Target, the bacterial serine/threonine-protein kinase BtrW: MKSGENLIVKIKNDIGAIAELREKVGAFCAANKMPLKSVNNVKLAVDEILTNVISYAFKDRDTHEIIVRAGLSQSFLHIEIEDDGWQFNPLRLPEPDIEKPLEERQIGGLGVYLVRKIMDGVEYRRENEKNILIMKKNIAIMQ

Starting design, a 93-residue minibinder: SLIKDIEELEKKLKEFGVSEDVKEKIYEKLYAVISDSDNPDFAIEYIMEAKKILEKEYNKRKKKKKKKSKKDKELFLEIRQILIRIELILLKK

This is the structural model for those sequences.
């Protein structure tokens, strides 16, 4: 059984940190021979989850740390996003009506809808005063 | 439509008040999306570059004001929702 390389990146709870992290995850995926479409899908998913976490999970003005872990196991890419913010599960947001004009939709739900469309599994848990969001992407079909 | 979404984005960018230089950089990426819309994997990369430019601009404003602006955050998130809608159009291809 072959182990993949692991990525662990820590960022501040700051919108300005998302782009660098998104690119690090993308580079990890590309270095592991994922096709461009899959790399872009993973970058999109990480981008949306981090934006939601930073936008909604922190109620104070303090600096907090977000830990992003990525790894390959068998035929799946696994991504874990951990924060120490307020209990917040973005997967419970209502599914948006994407046929409606933007002005009529709830803000924030479209990103989760995108993530569910492009990832093969998404789950949330609250552990030890941490929010943990886990995503997975099947990479075996790309071969 | 892709053109309608780009027009709506332009209106929101004006409301957000980005400098002309920042606006031109974002438009350059969006025109590349239109040009490459038949190659969605490449077009999505241009949208990610536009997101990067927007994130950098938002962060500058946050630091300059010392306090969070509800209006700036709201506009930032609205502009991102338009970009996500464009991404969804491209992903259907």
């Amino acid at each position: 059984m072959k182990s993949g390389e692991n990525l662990i990146v820590k960022i501040k709870n700051d919108i300005g940190a998302i782009a660098e992290l998104r690119e690090k995850v993308g580079a990890f995926c590309a270095a592991n021979k994922m096709p461009l479409k899959s790399v872009n899908n993973v970058k999109l998913a990480v981008d949306e989850i981090l934006t939601n976490v930073i936008s909604y999970a922190f109620k104070d003005r303090d600096t907090h740390e977000i830990i992003v872990r990525a790894g390959l196991s068998q035929s799946f890419l696994h991504i874990e996003i951990e924060d120490d913010g307020w209990q917040f599960n973005p997967l419970r947001l209502p599914e948006p009506d994407i046929e409606k004009p933007l002005e009529e939709r709830q803000i924030g739900g479209l990103g989760v809808y995108l993530v569910r469309k492009i990832m093969d599994g998404v789950e949330y848990r609250r552990e030890n005063e941490k929010n943990i969001l886990i995503m997975k992407k099947n990479i075996a079909i790309m071969q | 439509s892709l053109i309608k979404d780009i027009e709506e984005l332009e209106k929101k960018l004006k409301e957000f008040g980005v400098s002309e230089d920042v606006k031109e950089k974002i438009y350059e990426k969006l025109y590349a999306v239109i040009s490459d819309s038949d190659n969605p994997d490449f077009a999505i990369e241009y949208i990610m570059e536009a997101k990067k430019i927007l994130e950098k601009e938002y962060n500058k404003r946050k630091k300059k004001k010392k306090k969070k602006s509800k209006k700036d955050k709201e506009l930032f998130l609205e502009i991102r929702q338009i970009l996500i809608r464009i991404e969804l159009i491209l992903l259907k291809k």

The site on BtrW combined hydrophobic residues, including I15, L44, L110, Y113 and L114, with charged ones such as D14, R22, D47 and E48. The binder faced it with helices 3 and 4. All structures were computer models, and every effect on binding was predicted from them rather than measured. Each mutant was built on and compared with the current lead, which at first was the starting design.

M48E, in binder helix 3, was strongly disfavored by the calculation. The methionine had rested against target N40, K43 and L44, with a backbone hydrogen bond to R22. The glutamate mutant could not be placed reliably on the target, so its contacts were unknown. Putting a charge where a nonpolar side chain had fitted was probably costly, even with basic target residues nearby.

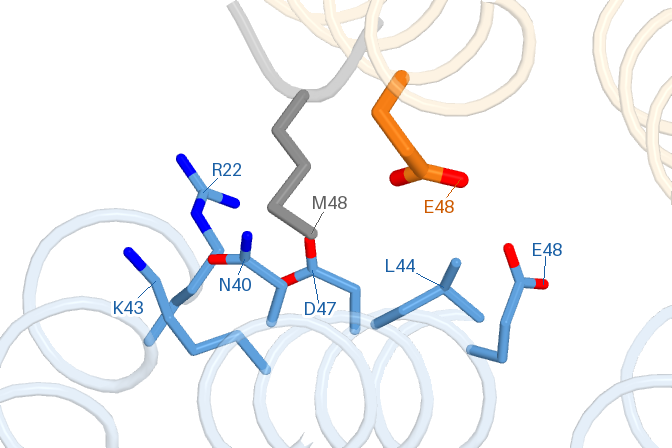
Binder M48E near target R22, N40, K43 and L44, with the old side chain in gray, the new one in orange and target residues in blue. In every panel, a dashed line is a polar contact in that particular model; some don't hold up in repeat predictions, and the text doesn't count them.

K51N in helix 3, combined with L88N in helix 4, was also heavily disfavored. Binder K51 had formed salt bridges with target D47 and E48, while L88 had lain against target Y113 and L114. No dependable binding arrangement emerged. Asparagine offers neither lysine's charge nor leucine's hydrophobic surface, so either substitution, or both, could have been responsible.

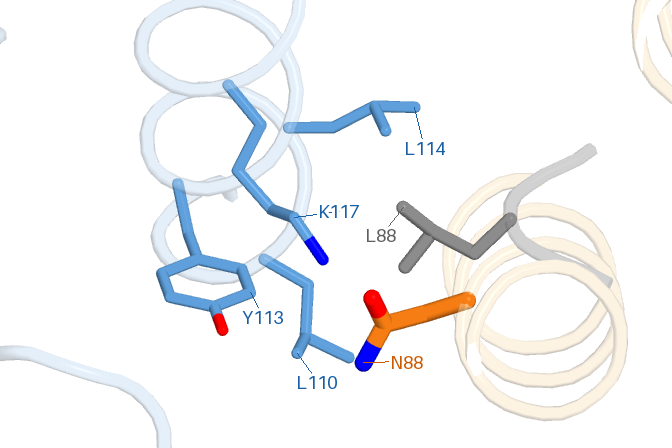
Binder L88N beside target L110, Y113, L114 and K117.

The calculation disfavored L88Y by a wide margin. Where the leucine had met target Y113 and L114, the tyrosine gave no trustworthy complex to inspect. Its rigid ring and polar hydroxyl may have suited this patch less well than a compact aliphatic side chain.

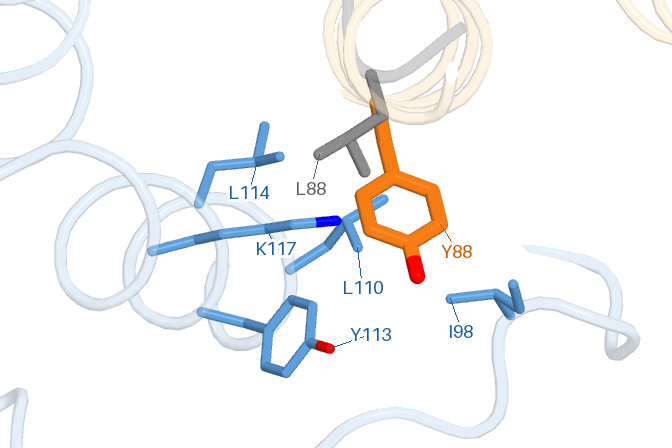
Binder L88Y with target I98, L110, Y113 and L114.

Pairing E45K in helix 3 with E87M in helix 4 gave a strongly disfavored mutant. Binder position 45 only grazed the target before and after. E87 had touched target L44 while sitting near the like-charged E48, and methionine removed that apparent repulsion, kept L44 and added L114.

Elsewhere, binder K52 traded target A19 for a salt bridge to E23, and binder R85 reached target I98. Binder D41 lost its backbone hydrogen bond to target N40, and binder E55 lost contact with target I15. These mixed changes did not explain so large a penalty.

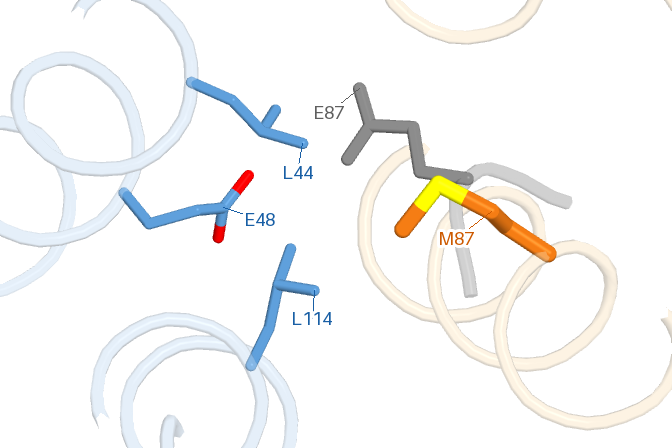
Binder E87M alongside target L44, E48 and L114.

N59E, in helix 3, made no appreciable difference to the calculation and was not kept. The asparagine had contacted target G16. Glutamate instead leaned on target I15 and hydrogen-bonded to its backbone, and binder L77 picked up target I107. However, the new carboxylate lay close to target D14, and that repulsion may have cancelled any gain.

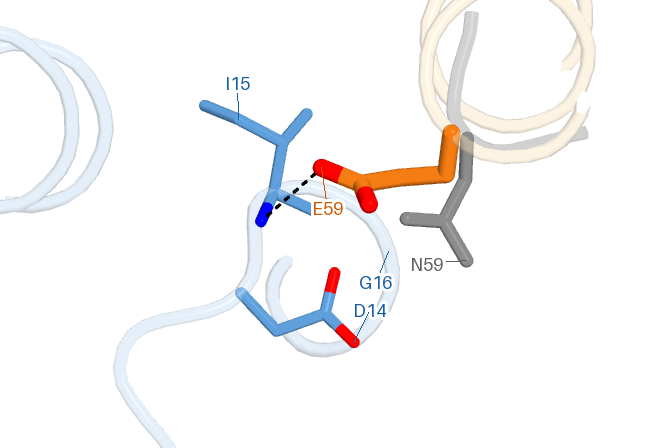
Binder N59E next to target D14, I15 and G16.

E87R came out heavily disfavored. Replacing a glutamate near target E48 with a positive residue looked attractive on charge alone, but the model found no convincing placement for the mutant. The glutamate had also been in contact with target L44, and the longer arginine may not have fitted that space.

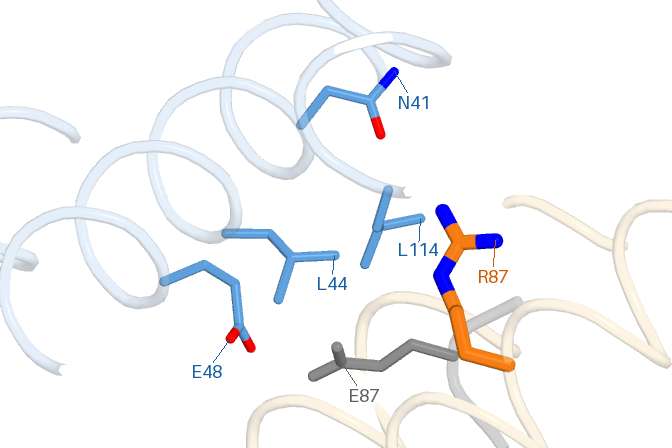
Binder E87R among target N41, L44, E48 and L114.

Near the end of helix 4, L91N was sharply disfavored as well. The leucine had made a hydrophobic contact with target L114, and with asparagine the binding geometry became uncertain. The likely lesson was that this position needed nonpolar surface, despite being so close to the binder's C-terminus.

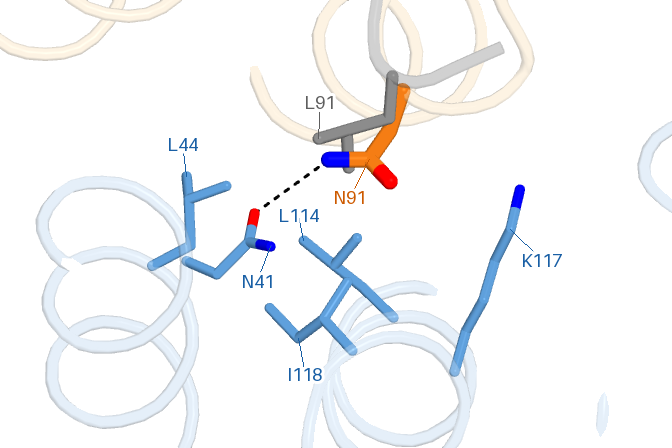
Binder L91N near target L44, L114, K117 and I118.

The calculation was indifferent to F42T in helix 3 together with Q81H in helix 4, so the starting design remained the current lead. Threonine gave up the phenylalanine's contact with target L36. Histidine kept the glutamine's contact with target L110 and added L102, which binder E78 now also reached. Either both substitutions were harmless or a loss and a gain balanced out.

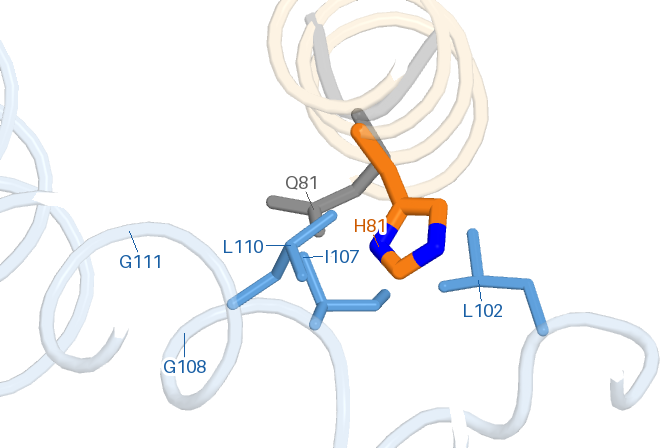
Binder Q81H with target L102, I107, G108 and L110.

K62I, in helix 3, was favored by the calculation and became the current lead. The lysine had formed a salt bridge with target D14, whereas isoleucine made no consistent contact with the target. Binder N59 gained a hydrogen bond to D14 instead. Any benefit was therefore probably indirect, perhaps from repositioned neighbors or less charge crowding in this lysine-rich stretch.

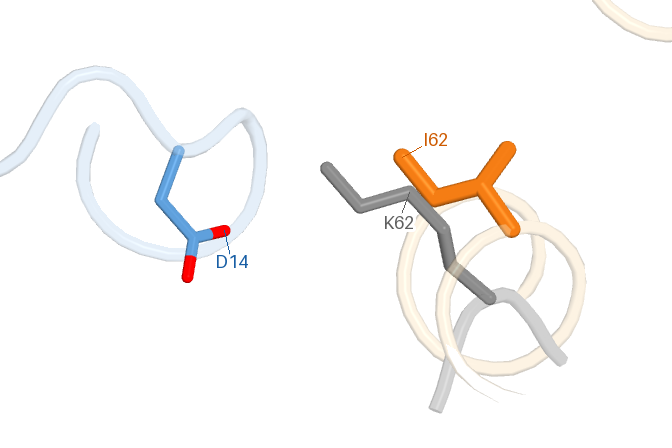
Binder K62I and target D14.

On that background, K63L in helix 3 plus K73R in helix 4 was disfavored. In the current lead, binder K63 formed a salt bridge with target D14, and leucine offered no lasting contact in its place. Arginine at 73 preserved the hydrogen bond to the backbone of target S55 but lost the lysine's packing against that residue. Losing the salt bridge was a plausible cause, though the two effects could not be separated.

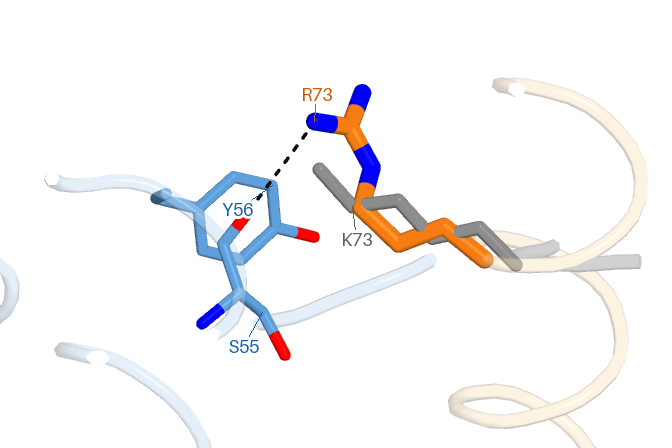
Binder K73R beside target S55 and Y56.

The calculation strongly disfavored M48Y. Tyrosine lay against target R22 and K43 and hydrogen-bonded to R22, but the methionine's contacts with target N40 and L44 were gone. Accommodating the hydroxyl may have drawn the ring away from those residues, at a cost that the hydrogen bond did not repay.

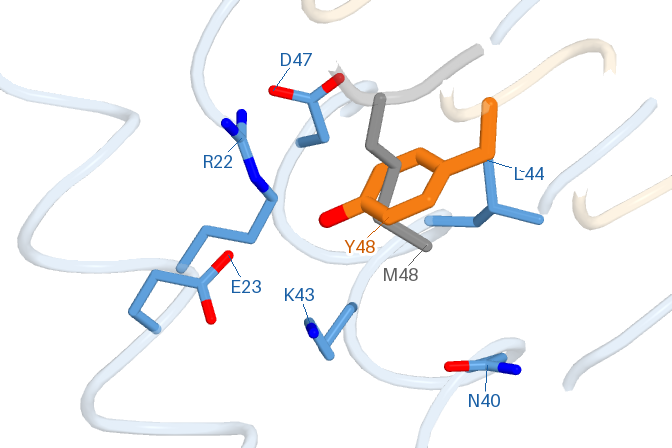
Binder M48Y near target R22, N40, K43 and L44.

K68P, in the loop between helices 3 and 4, was disfavored. The lysine had only brushed target F58, D60 and R61, and proline retained just a glancing contact with R61. Such marginal contacts explained little. Proline's restricted backbone may have disturbed the connection between the two binding helices.

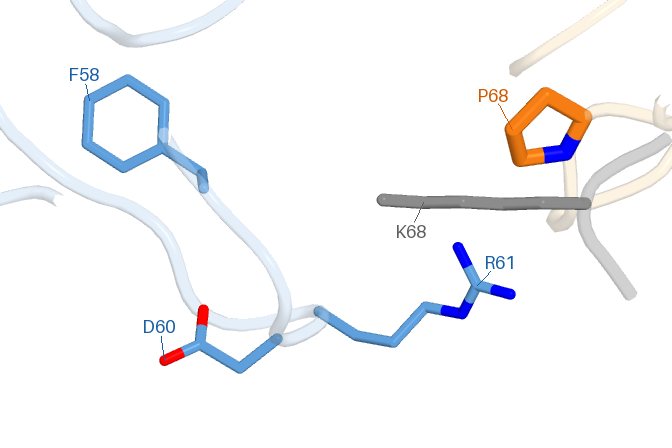
Binder K68P with target F58, D60 and R61.

M48F in helix 3 with I84A in helix 4 was favored, and both joined K62I in the current lead. Phenylalanine kept the methionine's contacts with target N40, K43 and L44 and the backbone hydrogen bond to R22, while adding packing against R22. Unlike tyrosine, it gained that surface without giving up any partners.

At binder position 84, isoleucine had touched target E48, L110, G111 and L114, and alanine retained only L110. New packing appeared elsewhere, from binder K51, E55 and E87 to target D47, I18 and L114, respectively. The smaller residue may have let the helices settle differently, but this mutant alone could not assign the credit.

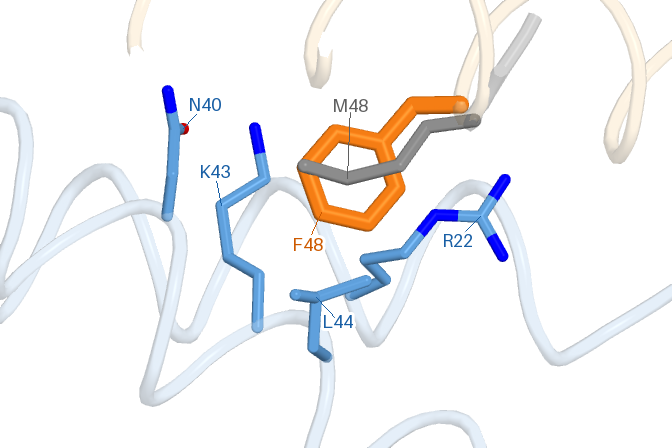
Binder M48F among target R22, N40, K43 and L44.

E49D, in helix 3, was neither favored nor disfavored and was not carried forward. Neither side chain engaged the target in any sustained way, which was consistent with a conservative substitution away from the contact surface.

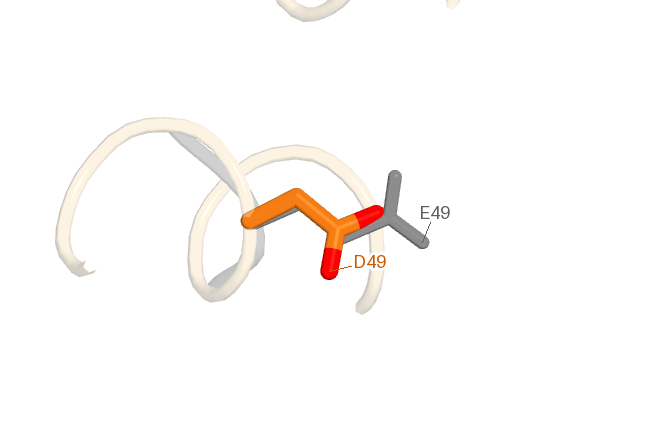
Binder E49D, with no target residue close enough to be drawn.

The reversion F48M, with A84 left in place, was disfavored by the calculation. Methionine still reached target N40, K43 and L44 and kept the backbone hydrogen bond, but no longer packed against R22. Binder F42, E55 and L91 also lost their respective contacts with target L36, I18 and I118. This isolated a predicted advantage for phenylalanine in this background, while leaving open whether I84A helped.

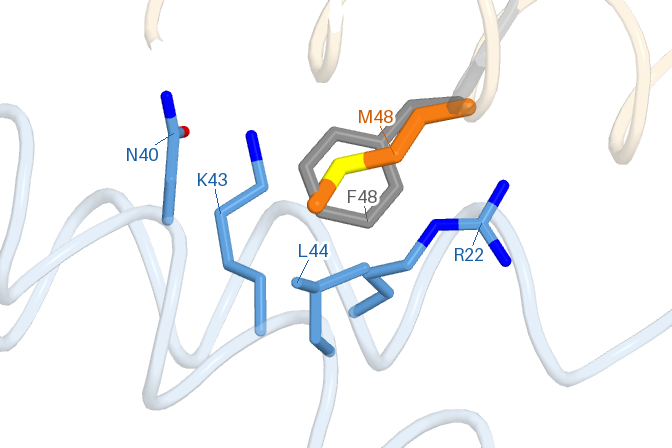
Binder F48M beside target R22, N40, K43 and L44.

Q81S left the prediction essentially unchanged, and the current lead kept its glutamine. In that design, Q81 touched target I107 and G108 and hydrogen-bonded to the backbone of L110. Serine only skimmed target L102 and L110, so the glutamine's interactions apparently contributed little on balance.

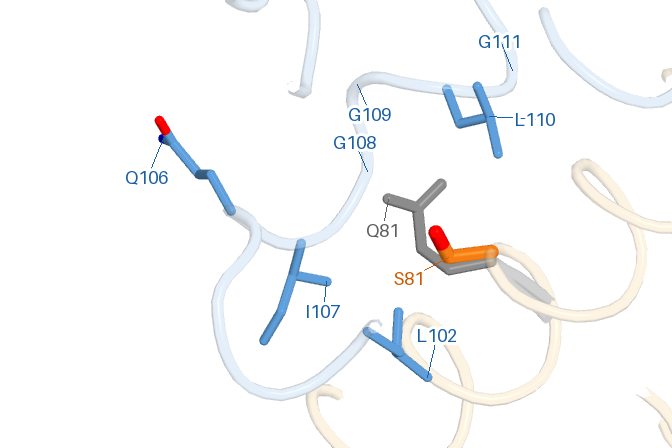
Binder Q81S near target L102, I107, G108 and L110.

The best design overall carried M48F, K62I and I84A. The calculation strongly favored it over the starting design, and its interface was predicted with confidence.

Final sequence: SLIKDIEELEKKLKEFGVSEDVKEKIYEKLYAVISDSDNPDFAIEYIFEAKKILEKEYNKRIKKKKKKSKKDKELFLEIRQILARIELILLKK

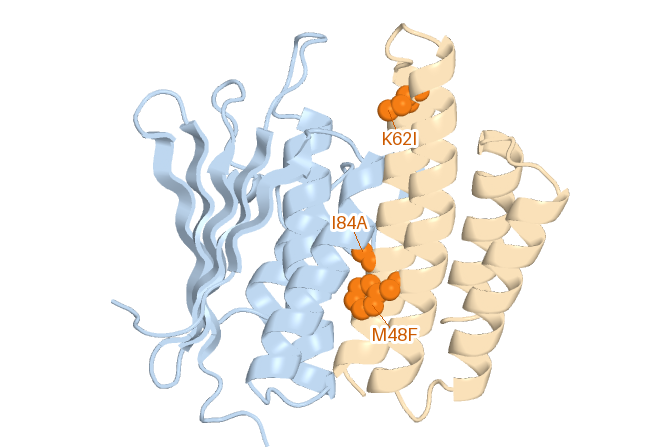
The whole final complex, with the target in pale blue, the binder in pale orange and the side chains of M48F, K62I and I84A as orange spheres.

Taken together, the predictions favored a large nonpolar residue at binder position 48, spanning target R22, N40, K43 and L44. Phenylalanine did best, methionine came next, and tyrosine and glutamate were ones to avoid. They also favored keeping leucine at binder 88 and 91, facing target Y113, L114 and I118, over tyrosine at 88 or asparagine at 91. Alanine at 84 was compatible with F48, and isoleucine was preferred to lysine at 62 despite making no regular contact.

Among polar interactions, the favored design kept binder K51 and R80 against target D47 and E48, binder E55 against target R22, and binder N59 and K63 at target D14, although their individual importance was not established. Binder positions 49, 59 and 81 tolerated the substitutions tried. The predictions argued against proline at loop position 68 and for leaving E87 alone, since both mutants that removed its apparent charge conflict were strongly disfavored, although one also carried E45K.